How can a small protein grip a site that combines a β-strand's backbone, hydrophobic side chains on a neighboring helix, and an acidic loop? Backbone groups need hydrogen-bond partners, hydrophobic surfaces need a matching shape, and charges are costly to remove from water. The target posing this problem is a GNAT-family N-acetylglutamate synthase from Thermoactinomycetaceae, possibly a single domain of it.

Target sequence: MVIVRRAKPEDQGEIERLLREASLDDDGVDKHLEHFFVVEIPPADDETAQMVGAAGMEIYESCALLRSLVVARASWNGEVSWKLMQILLSYAEHLDLEEVYLFANGASPWLQEIGFESVSFDQLPDEIQELPHVDQLKDKGSPLVFRRESCLYH

Starting 67-residue minibinder: NRLVSFVFFSGDYVFAVIFNKEDVKNREEALRILRRVRNYLKRDSDMPEEEIEEMLREVAEILEKLL

The two are predicted to dock like this:
Amino acid sequence: MVIVRRAKPEDQGEIERLLREASLDDDGVDKHLEHFFVVEIPPADDETAQMVGAAGMEIYESCALLRSLVVARASWNGEVSWKLMQILLSYAEHLDLEEVYLFANGASPWLQEIGFESVSFDQLPDEIQELPHVDQLKDKGSPLVFRRESCLYH
Amino acid sequence: NRLVSFVFFSGDYVFAVIFNKEDVKNREEALRILRRVRNYLKRDSDMPEEEIEEMLREVAEILEKLL
Repeated sequence: MVIVRRAKPEDQGEIERLLREASLDDDGVDKHLEHFFVVEIPPADDETAQMVGAAGMEIYESCALLRSLVVARASWNGEVSWKLMQILLSYAEHLDLEEVYLFANGASPWLQEIGFESVSFDQLPDEIQELPHVDQLKDKGSPLVFRRESCLYH
Repeated sequence: NRLVSFVFFSGDYVFAVIFNKEDVKNREEALRILRRVRNYLKRDSDMPEEEIEEMLREVAEILEKLL
């Protein structure tokens, strides 16, 4: 059993450590910490909770950019990562966001199964295209979008 | 799929639990999961008691359906 919660200020250092260990960009965690989540194993008795994952979002008007998603336990493979992604998309829907973007290396079958689609860089919101670190994102992957399905029954 | 997830939203509070449904073998095991969630929320969260109790009711409902 694991718990997923919003990050607190004291979590910043451990989040950055998990990202570095996964060879992910840890820059700007402090600036976007309010939209970071951590995955923890609840402690037994007097032990401290163990952080085993993290994911973050950058929010721009009606859309978000997923920054990173890391799960530090190999025994959990894709199952926890898949659930964490579903939780992040539920969070975006709760915030009434229309679109969620990410950069991924290749078309992962599980991202497509969730509902992500390929998009061209030129179709991204201007706020994402103009990010100071956008070239690093483009070097690491191609843009994908998840669009919130609106109720269209009229 | 072996994993069950539950997401709780209340104001600014966002909380989720992910567990293996095969761990819910009987009522005793379900109560143990519920106690771990409660202990975590009371010790390690800033969630108000009323919000904690609402979340625990929802988690308990999911656990009951798995029995």

All structures here are models, and the binding outcomes are predicted from them rather than measured. Substitutions are always in the binder, and each variant is compared with the reference, the best design so far.

## Variant 1

What follows from threonine in place of Ser5 and glycine in place of Glu28? Ser5, on the binder's first strand, grazes target Lys83; helical Glu28 has no lasting target contact.

Predicted affinity falls. Thr5 reaches target Ile87, but binder Val7 loses that contact. Glycine may also destabilize the helix, though the effects cannot be separated.

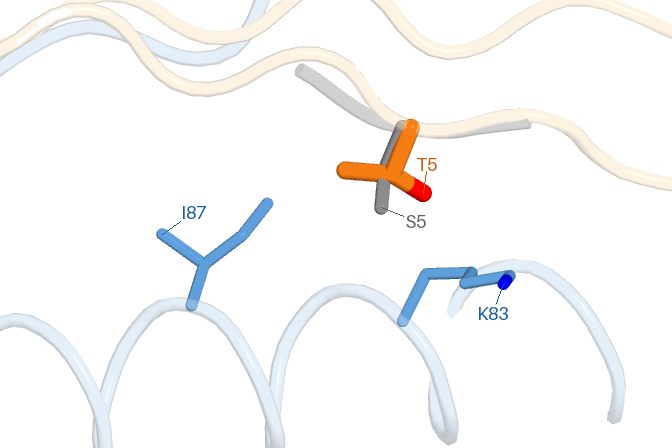
Threonine in place of Ser5 near target Lys83 and Ile87, with the old side chain gray, the new one orange and target residues blue. The close-ups each come from a single predicted structure, whose polar contacts are dashed; the discussion ignores those that don't recur across predictions.

## Variant 2

How does the binder fare with methionine in place of Arg2, aspartate in place of Val7 and isoleucine in place of Asp44? Loop residue Arg2 pairs with target Glu79, first-strand Val7 rests against target Ile87, and helical Asp44 hydrogen-bonds through its backbone to target Lys8.

It comes out behind in the prediction. Met2 only brushes target Glu79, while Ile44 keeps the backbone bond. Asp7 forms a salt bridge with target Lys83, which probably fails to repay the hydrophobic packing lost there and at binder Leu3 and Ile18.

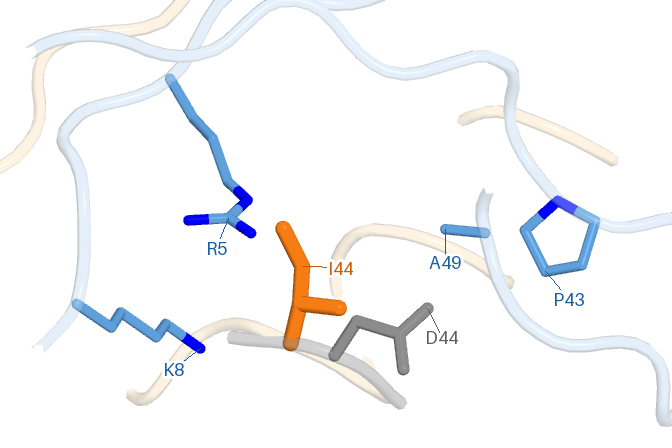
Isoleucine in place of Asp44, with target Arg5, Lys8, Pro43 and Ala49.

## Variant 3

What about valine in place of Phe9, threonine in place of Val17 and leucine in place of Arg43? First-strand Phe9 covers target Ser90, Tyr91 and His94; second-strand Val17 meets target Met1 and Ile3; helical Arg43 bonds to the backbone of the target's acidic loop.

Predicted affinity falls sharply. Val9 retains only target His94, Thr17 trades packing for a hydrogen bond to target Val2's backbone, and Leu43 loses touch. Reduced hydrophobic coverage is a likely cause.

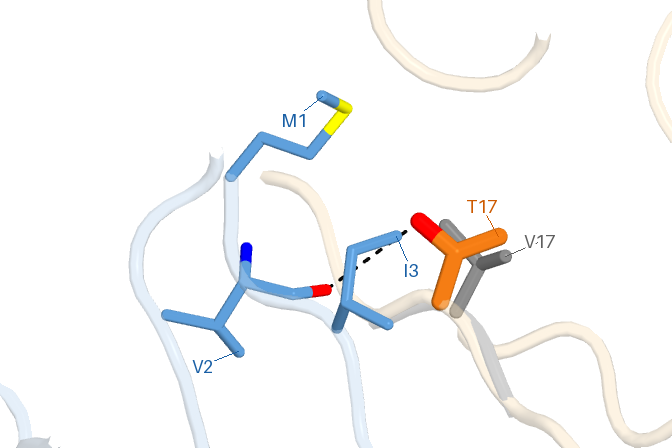
Threonine in place of Val17, beside target Met1, Val2 and Ile3.

## Variant 4

What happens when threonine in place of Ser5 accompanies valine in place of Phe15? Ser5 skims target Lys83, and second-strand Phe15 lies against target Ile3 and Arg5.

The prediction is essentially unchanged, and the reference stays. Thr5 again takes over target Ile87 from binder Val7. Val15 makes little contact, but binder Tyr40 now leans on target Arg5, perhaps compensating for the missing ring.

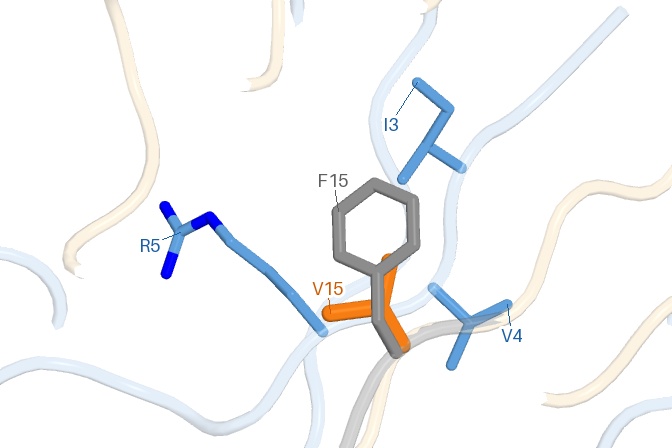
Valine in place of Phe15, opposite target Ile3, Val4 and Arg5.

## Variant 5

What comes of phenylalanine in place of Asn1, arginine in place of Ile18 and lysine in place of Arg43? Terminal Asn1 grazes the target helix, and Arg43 bonds to the acidic loop. Second-strand Ile18 pairs backbones with target Val2 and nestles among target Val2, Val4, Lys83 and Ile87.

The combination is computed to be strongly unfavorable. The binder cannot be placed reliably, so its new contacts are unknown. Forcing arginine's charge into a largely hydrophobic pocket is a plausible cause.

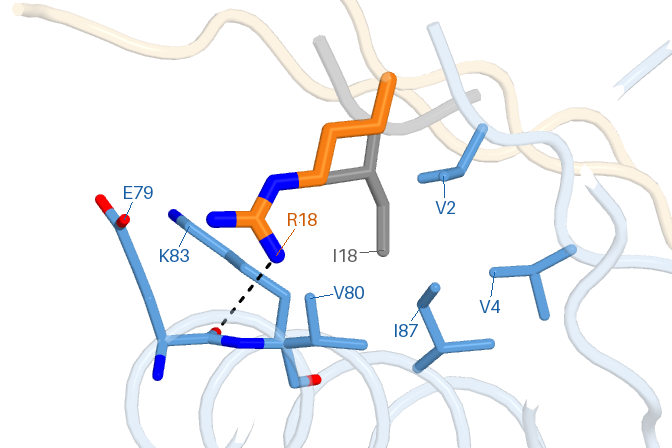
Arginine in place of Ile18, with target Val2, Val4, Lys83 and Ile87.

## Variant 6

How does the second strand respond to glutamate in place of Ala16 and leucine in place of Ile18? The original residues pair backbones with target Val4 and Val2, respectively, and both touch target Ile87.

This variant comes out far behind in the prediction. No dependable arrangement of the complex emerges. Glutamate probably brings too much bulk and charge between the target's strand and helix, although leucine may contribute.

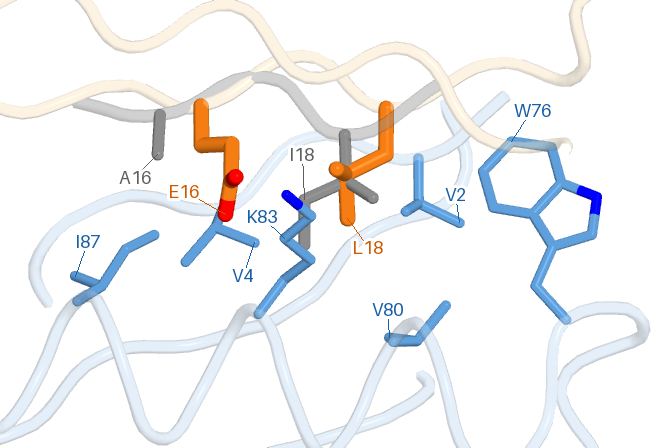
Glutamate in place of Ala16 and leucine in place of Ile18, with target Val2, Val4 and Ile87.

## Variant 7

Where do asparagine in place of Arg2 and valine in place of Phe15 lead? Arg2 forms a salt bridge with target Glu79, and Phe15 contacts target Ile3 and Arg5.

Predicted affinity rises, and both substitutions enter the reference. Asn2 has no persistent partner and Val15 only skims target Ile3 and Val4, so the contacts do not explain the gain. The salt bridge and ring both appear dispensable.

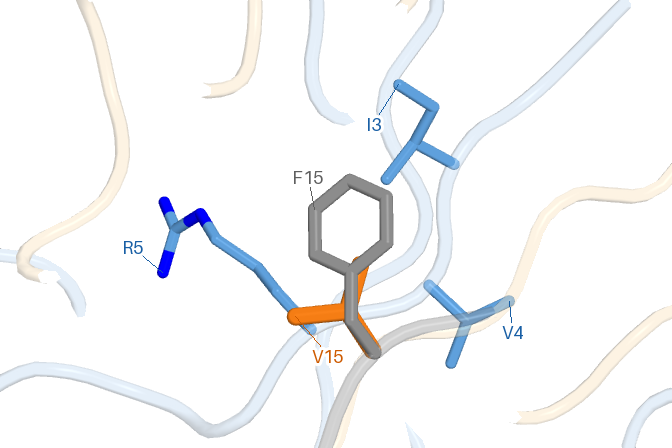
Valine in place of Phe15, alongside target Ile3, Val4 and Arg5.

## Variant 8

What results from valine in place of Ile18, alanine in place of Val37 and glutamate in place of Tyr40? Ile18 spans the target's strand and helix. On the binder helix, Val37 touches target Met1, while Tyr40 lies against target Ile3 and Pro42 and hydrogen-bonds to target Arg5 and Glu40.

Predicted affinity falls steeply. Val18 reaches only target Val2, though Ala37 still meets target Met1. The new glutamate loses tyrosine's hydrogen bonds, and binder Arg43 releases the loop. Two anchors probably weaken together.

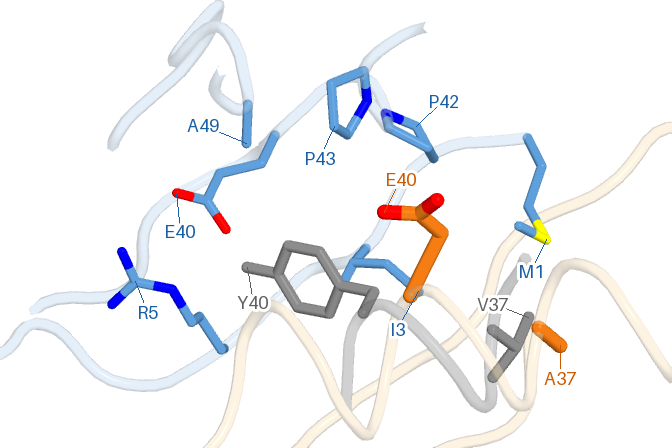
Glutamate in place of Tyr40 and alanine in place of Val37, near target Met1, Ile3, Arg5 and Glu40.

## Variant 9

What is the effect of valine in place of Ala16, leucine in place of Val17 and glycine in place of Arg43? Ala16 touches target Val4 and Ile87, Val17 meets target Met1, and Arg43 holds the acidic loop.

The set is computed to be highly unfavorable. Val16 keeps its backbone bond and Leu17 adds target Ile3, but Gly43 disengages and the binder's first strand loses contacts. Extra bulk may displace the sheet, and glycine may loosen the helix.

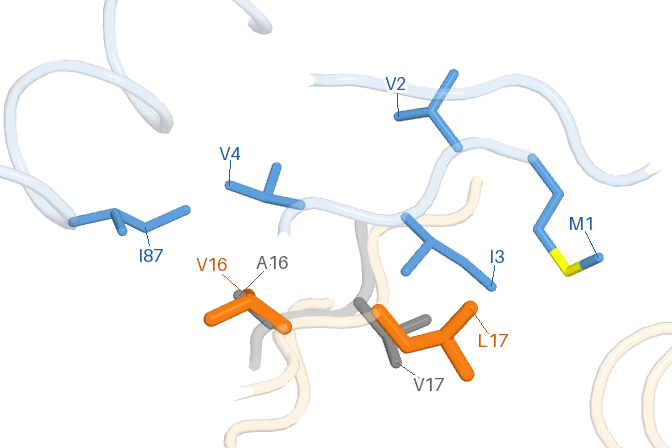
Valine in place of Ala16 and leucine in place of Val17, with target Met1, Ile3, Val4 and Ile87.

## Variant 10

How do tyrosine in place of Ser5, leucine in place of Ile18 and leucine in place of Arg36 fare? Ser5 grazes target Lys83, Ile18 occupies the hydrophobic pocket, and helical Arg36 touches target Met1 and bonds to target Pro42's backbone.

They come out far behind in the prediction. Tyr5 gains packing against target Lys83 and Ile87, but Leu18 misses target Val4 and Leu36 cannot make arginine's hydrogen bond. Those losses, or crowding by tyrosine, could be responsible.

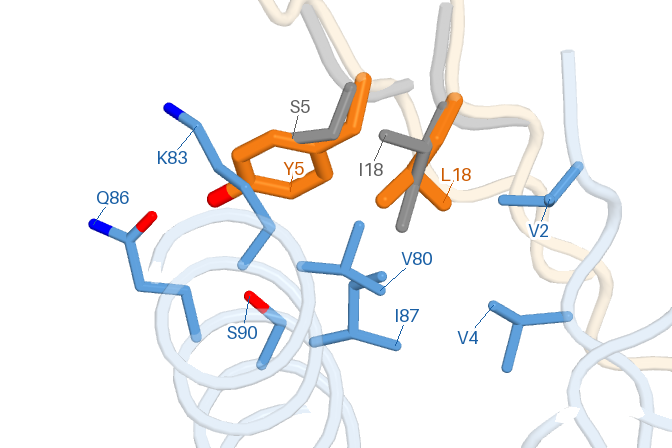
Leucine in place of Ile18 and tyrosine in place of Ser5, near target Val2, Val4, Lys83 and Ile87.

## Variant 11

What follows from asparagine in place of Leu3, valine in place of Arg36 and glutamate in place of Tyr40? First-strand Leu3 sits against target Glu79, Val80 and Lys83; Arg36 bonds to target Pro42, and Tyr40 to target Arg5 and Glu40.

There is a large fall in predicted affinity. Asn3 exchanges packing for a hydrogen bond to target Glu79, Val36 offers only packing, and the new glutamate approaches target Glu40. Charge repulsion and lost hydrophobic contact probably both matter.

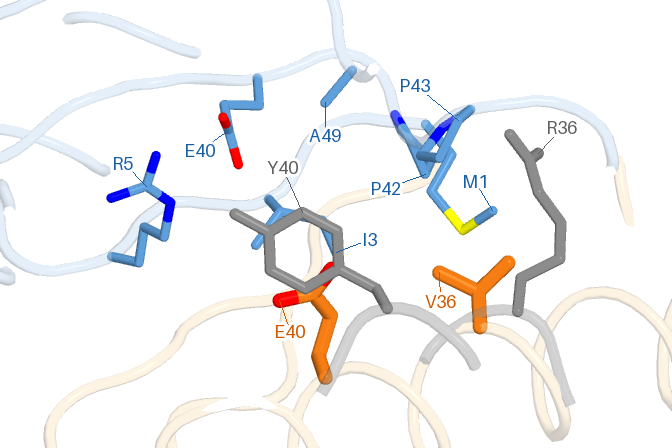
Glutamate in place of Tyr40 and valine in place of Arg36, with target Met1, Ile3, Glu40 and Pro42.

## Variant 12

What about threonine in place of Val14 and arginine in place of Asn39? Second-strand Val14 contacts target Arg6, Phe37 and Tyr91, whereas helical Asn39 has no regular target partner.

The pair is computed to be favorable and joins the reference. Threonine, shaped like valine, preserves those contacts, while Arg39 forms a salt bridge with target Asp45. Complementing the acidic loop is the likelier explanation, though neither substitution is tested alone.

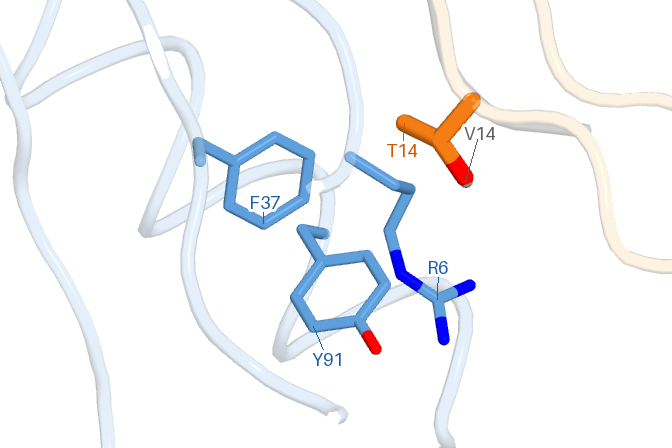
Threonine in place of Val14, beside target Arg6, Phe37 and Tyr91.

## Variant 13

What happens with isoleucine in place of Asn2, asparagine in place of Leu3 and threonine in place of Ser5? Asn2 and Ser5 merely brush the target helix, while Leu3 fits against target Glu79, Val80 and Lys83.

The variant comes out far behind in the prediction. Ile2 finds no partner, Asn3 keeps only target Glu79, and Thr5 bonds to target Lys83 and takes target Ile87 from binder Val7 and Ile18. New hydrogen bonds again seem poor compensation for leucine's packing.

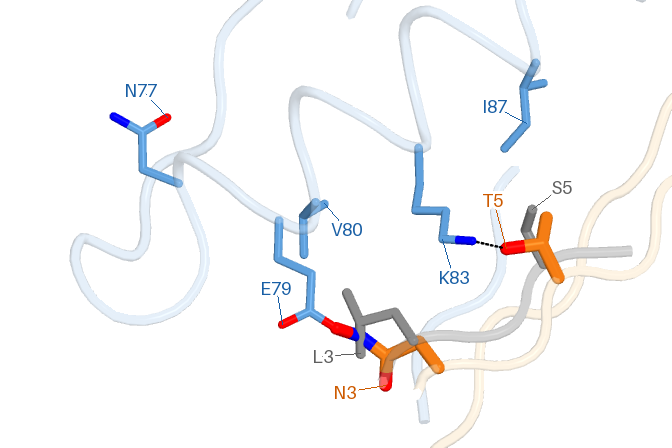
Asparagine in place of Leu3 and threonine in place of Ser5, with target Glu79, Val80, Lys83 and Ile87.

## Variant 14

What comes of serine in place of Asn1, aspartate in place of Glu29 and asparagine in place of Asp44? Asn1 skims target Glu79 and Lys83, helical Glu29 lacks a target partner, and Asp44's backbone bonds to target Lys8.

This design comes out ahead in the prediction and becomes the reference. Contacts at the substituted positions are unchanged, but binder Ile33 gains target Met1, binder Tyr40 reaches target Ala49, and binder Arg43 pairs with target Asp46. Removing negative charge at position 44, near the acidic loop, may help.

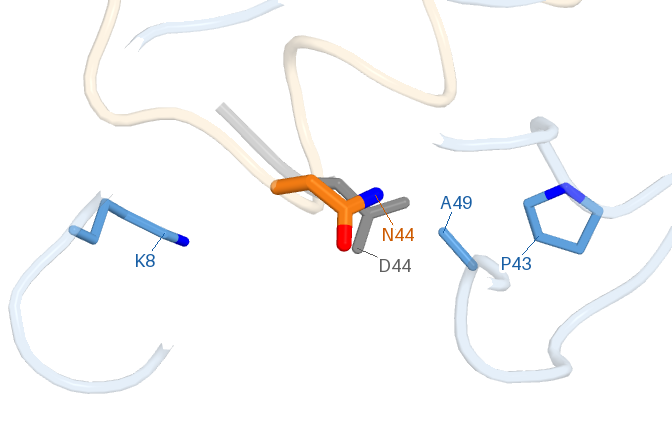
Asparagine in place of Asp44, near target Lys8, Pro43 and Ala49.

## Variant 15

How do leucine in place of Phe19 and glutamine in place of Ile33 perform? Second-strand Phe19 and helical Ile33 both rest against target Met1.

Predicted affinity falls. Both replacements still touch that methionine, though binder Leu3 loses its backbone bond to target Lys83. A smaller, more polar enclosure may suit methionine less well.

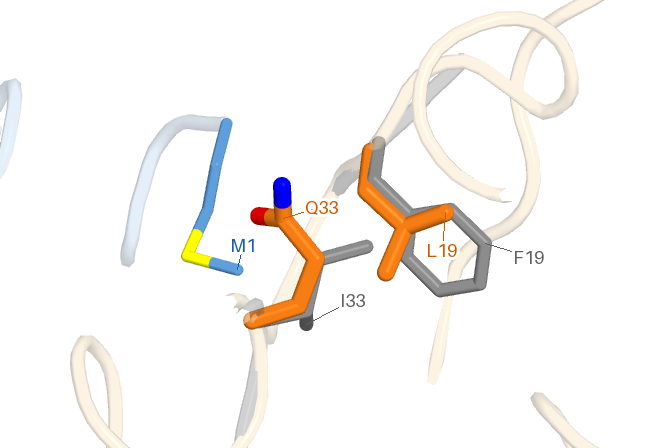
Leucine in place of Phe19 and glutamine in place of Ile33, around target Met1.

## Variant 16

What results from tyrosine in place of Asn2 and glutamine in place of Arg43? Asn2 grazes target Glu79; Arg43 bonds to target Asp45's backbone and pairs with target Asp46.

The prediction stays about level, so the reference stands. Tyr2 makes a backbone hydrogen bond to target Glu79, while Gln43 leaves the loop. Either arginine's contacts contribute little, or the new bond offsets their loss.

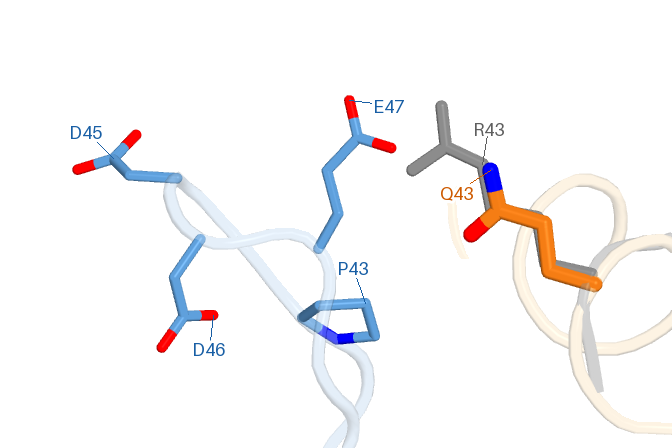
Glutamine in place of Arg43, with target Pro43, Asp45, Asp46 and Glu47.

## The resulting design

Variant 14 is the best overall, far ahead of the start in the prediction and with a confidently modeled interface. It carries Ser1, Asn2, Thr14, Val15, Asp29, Arg39 and Asn44.

Final sequence: SNLVSFVFFSGDYTVAVIFNKEDVKNREDALRILRRVRRYLKRNSDMPEEEIEEMLREVAEILEKLL

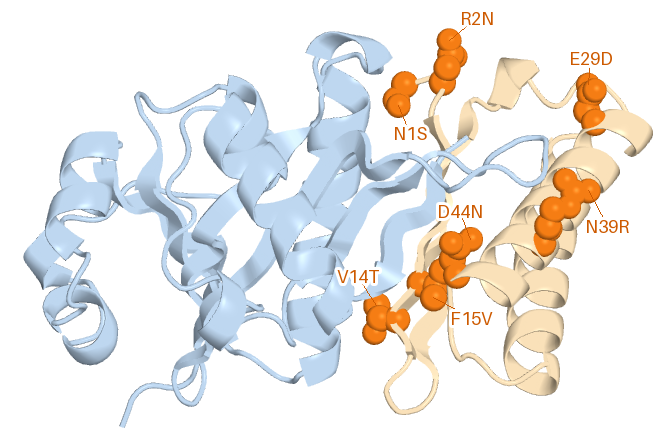
The whole final complex, with the target pale blue, the binder pale orange and side chains that differ from the start as orange spheres.

Because substitutions come in groups, individual roles remain inferences. The predictions favor a binder strand paired with target Val2 and Val4, with small Ala16 and branched Ile18 facing the target helix. They favor hydrophobic Leu3, Val7 and Phe9 from the binder along that helix, and its Val17, Phe19, Ile33 and Val37 around target Met1. Binder Tyr40 and Arg36 supply both packing and hydrogen bonds, while positive Arg39 and neutral Asn44 appear to suit the acidic loop.

Binder positions 2 and 15 look tolerant. The predictions disfavor added bulk or charge at binder position 16, reshaping position 18, glutamate at position 40, glycine in the helix, and trading hydrophobic packing for polar contacts.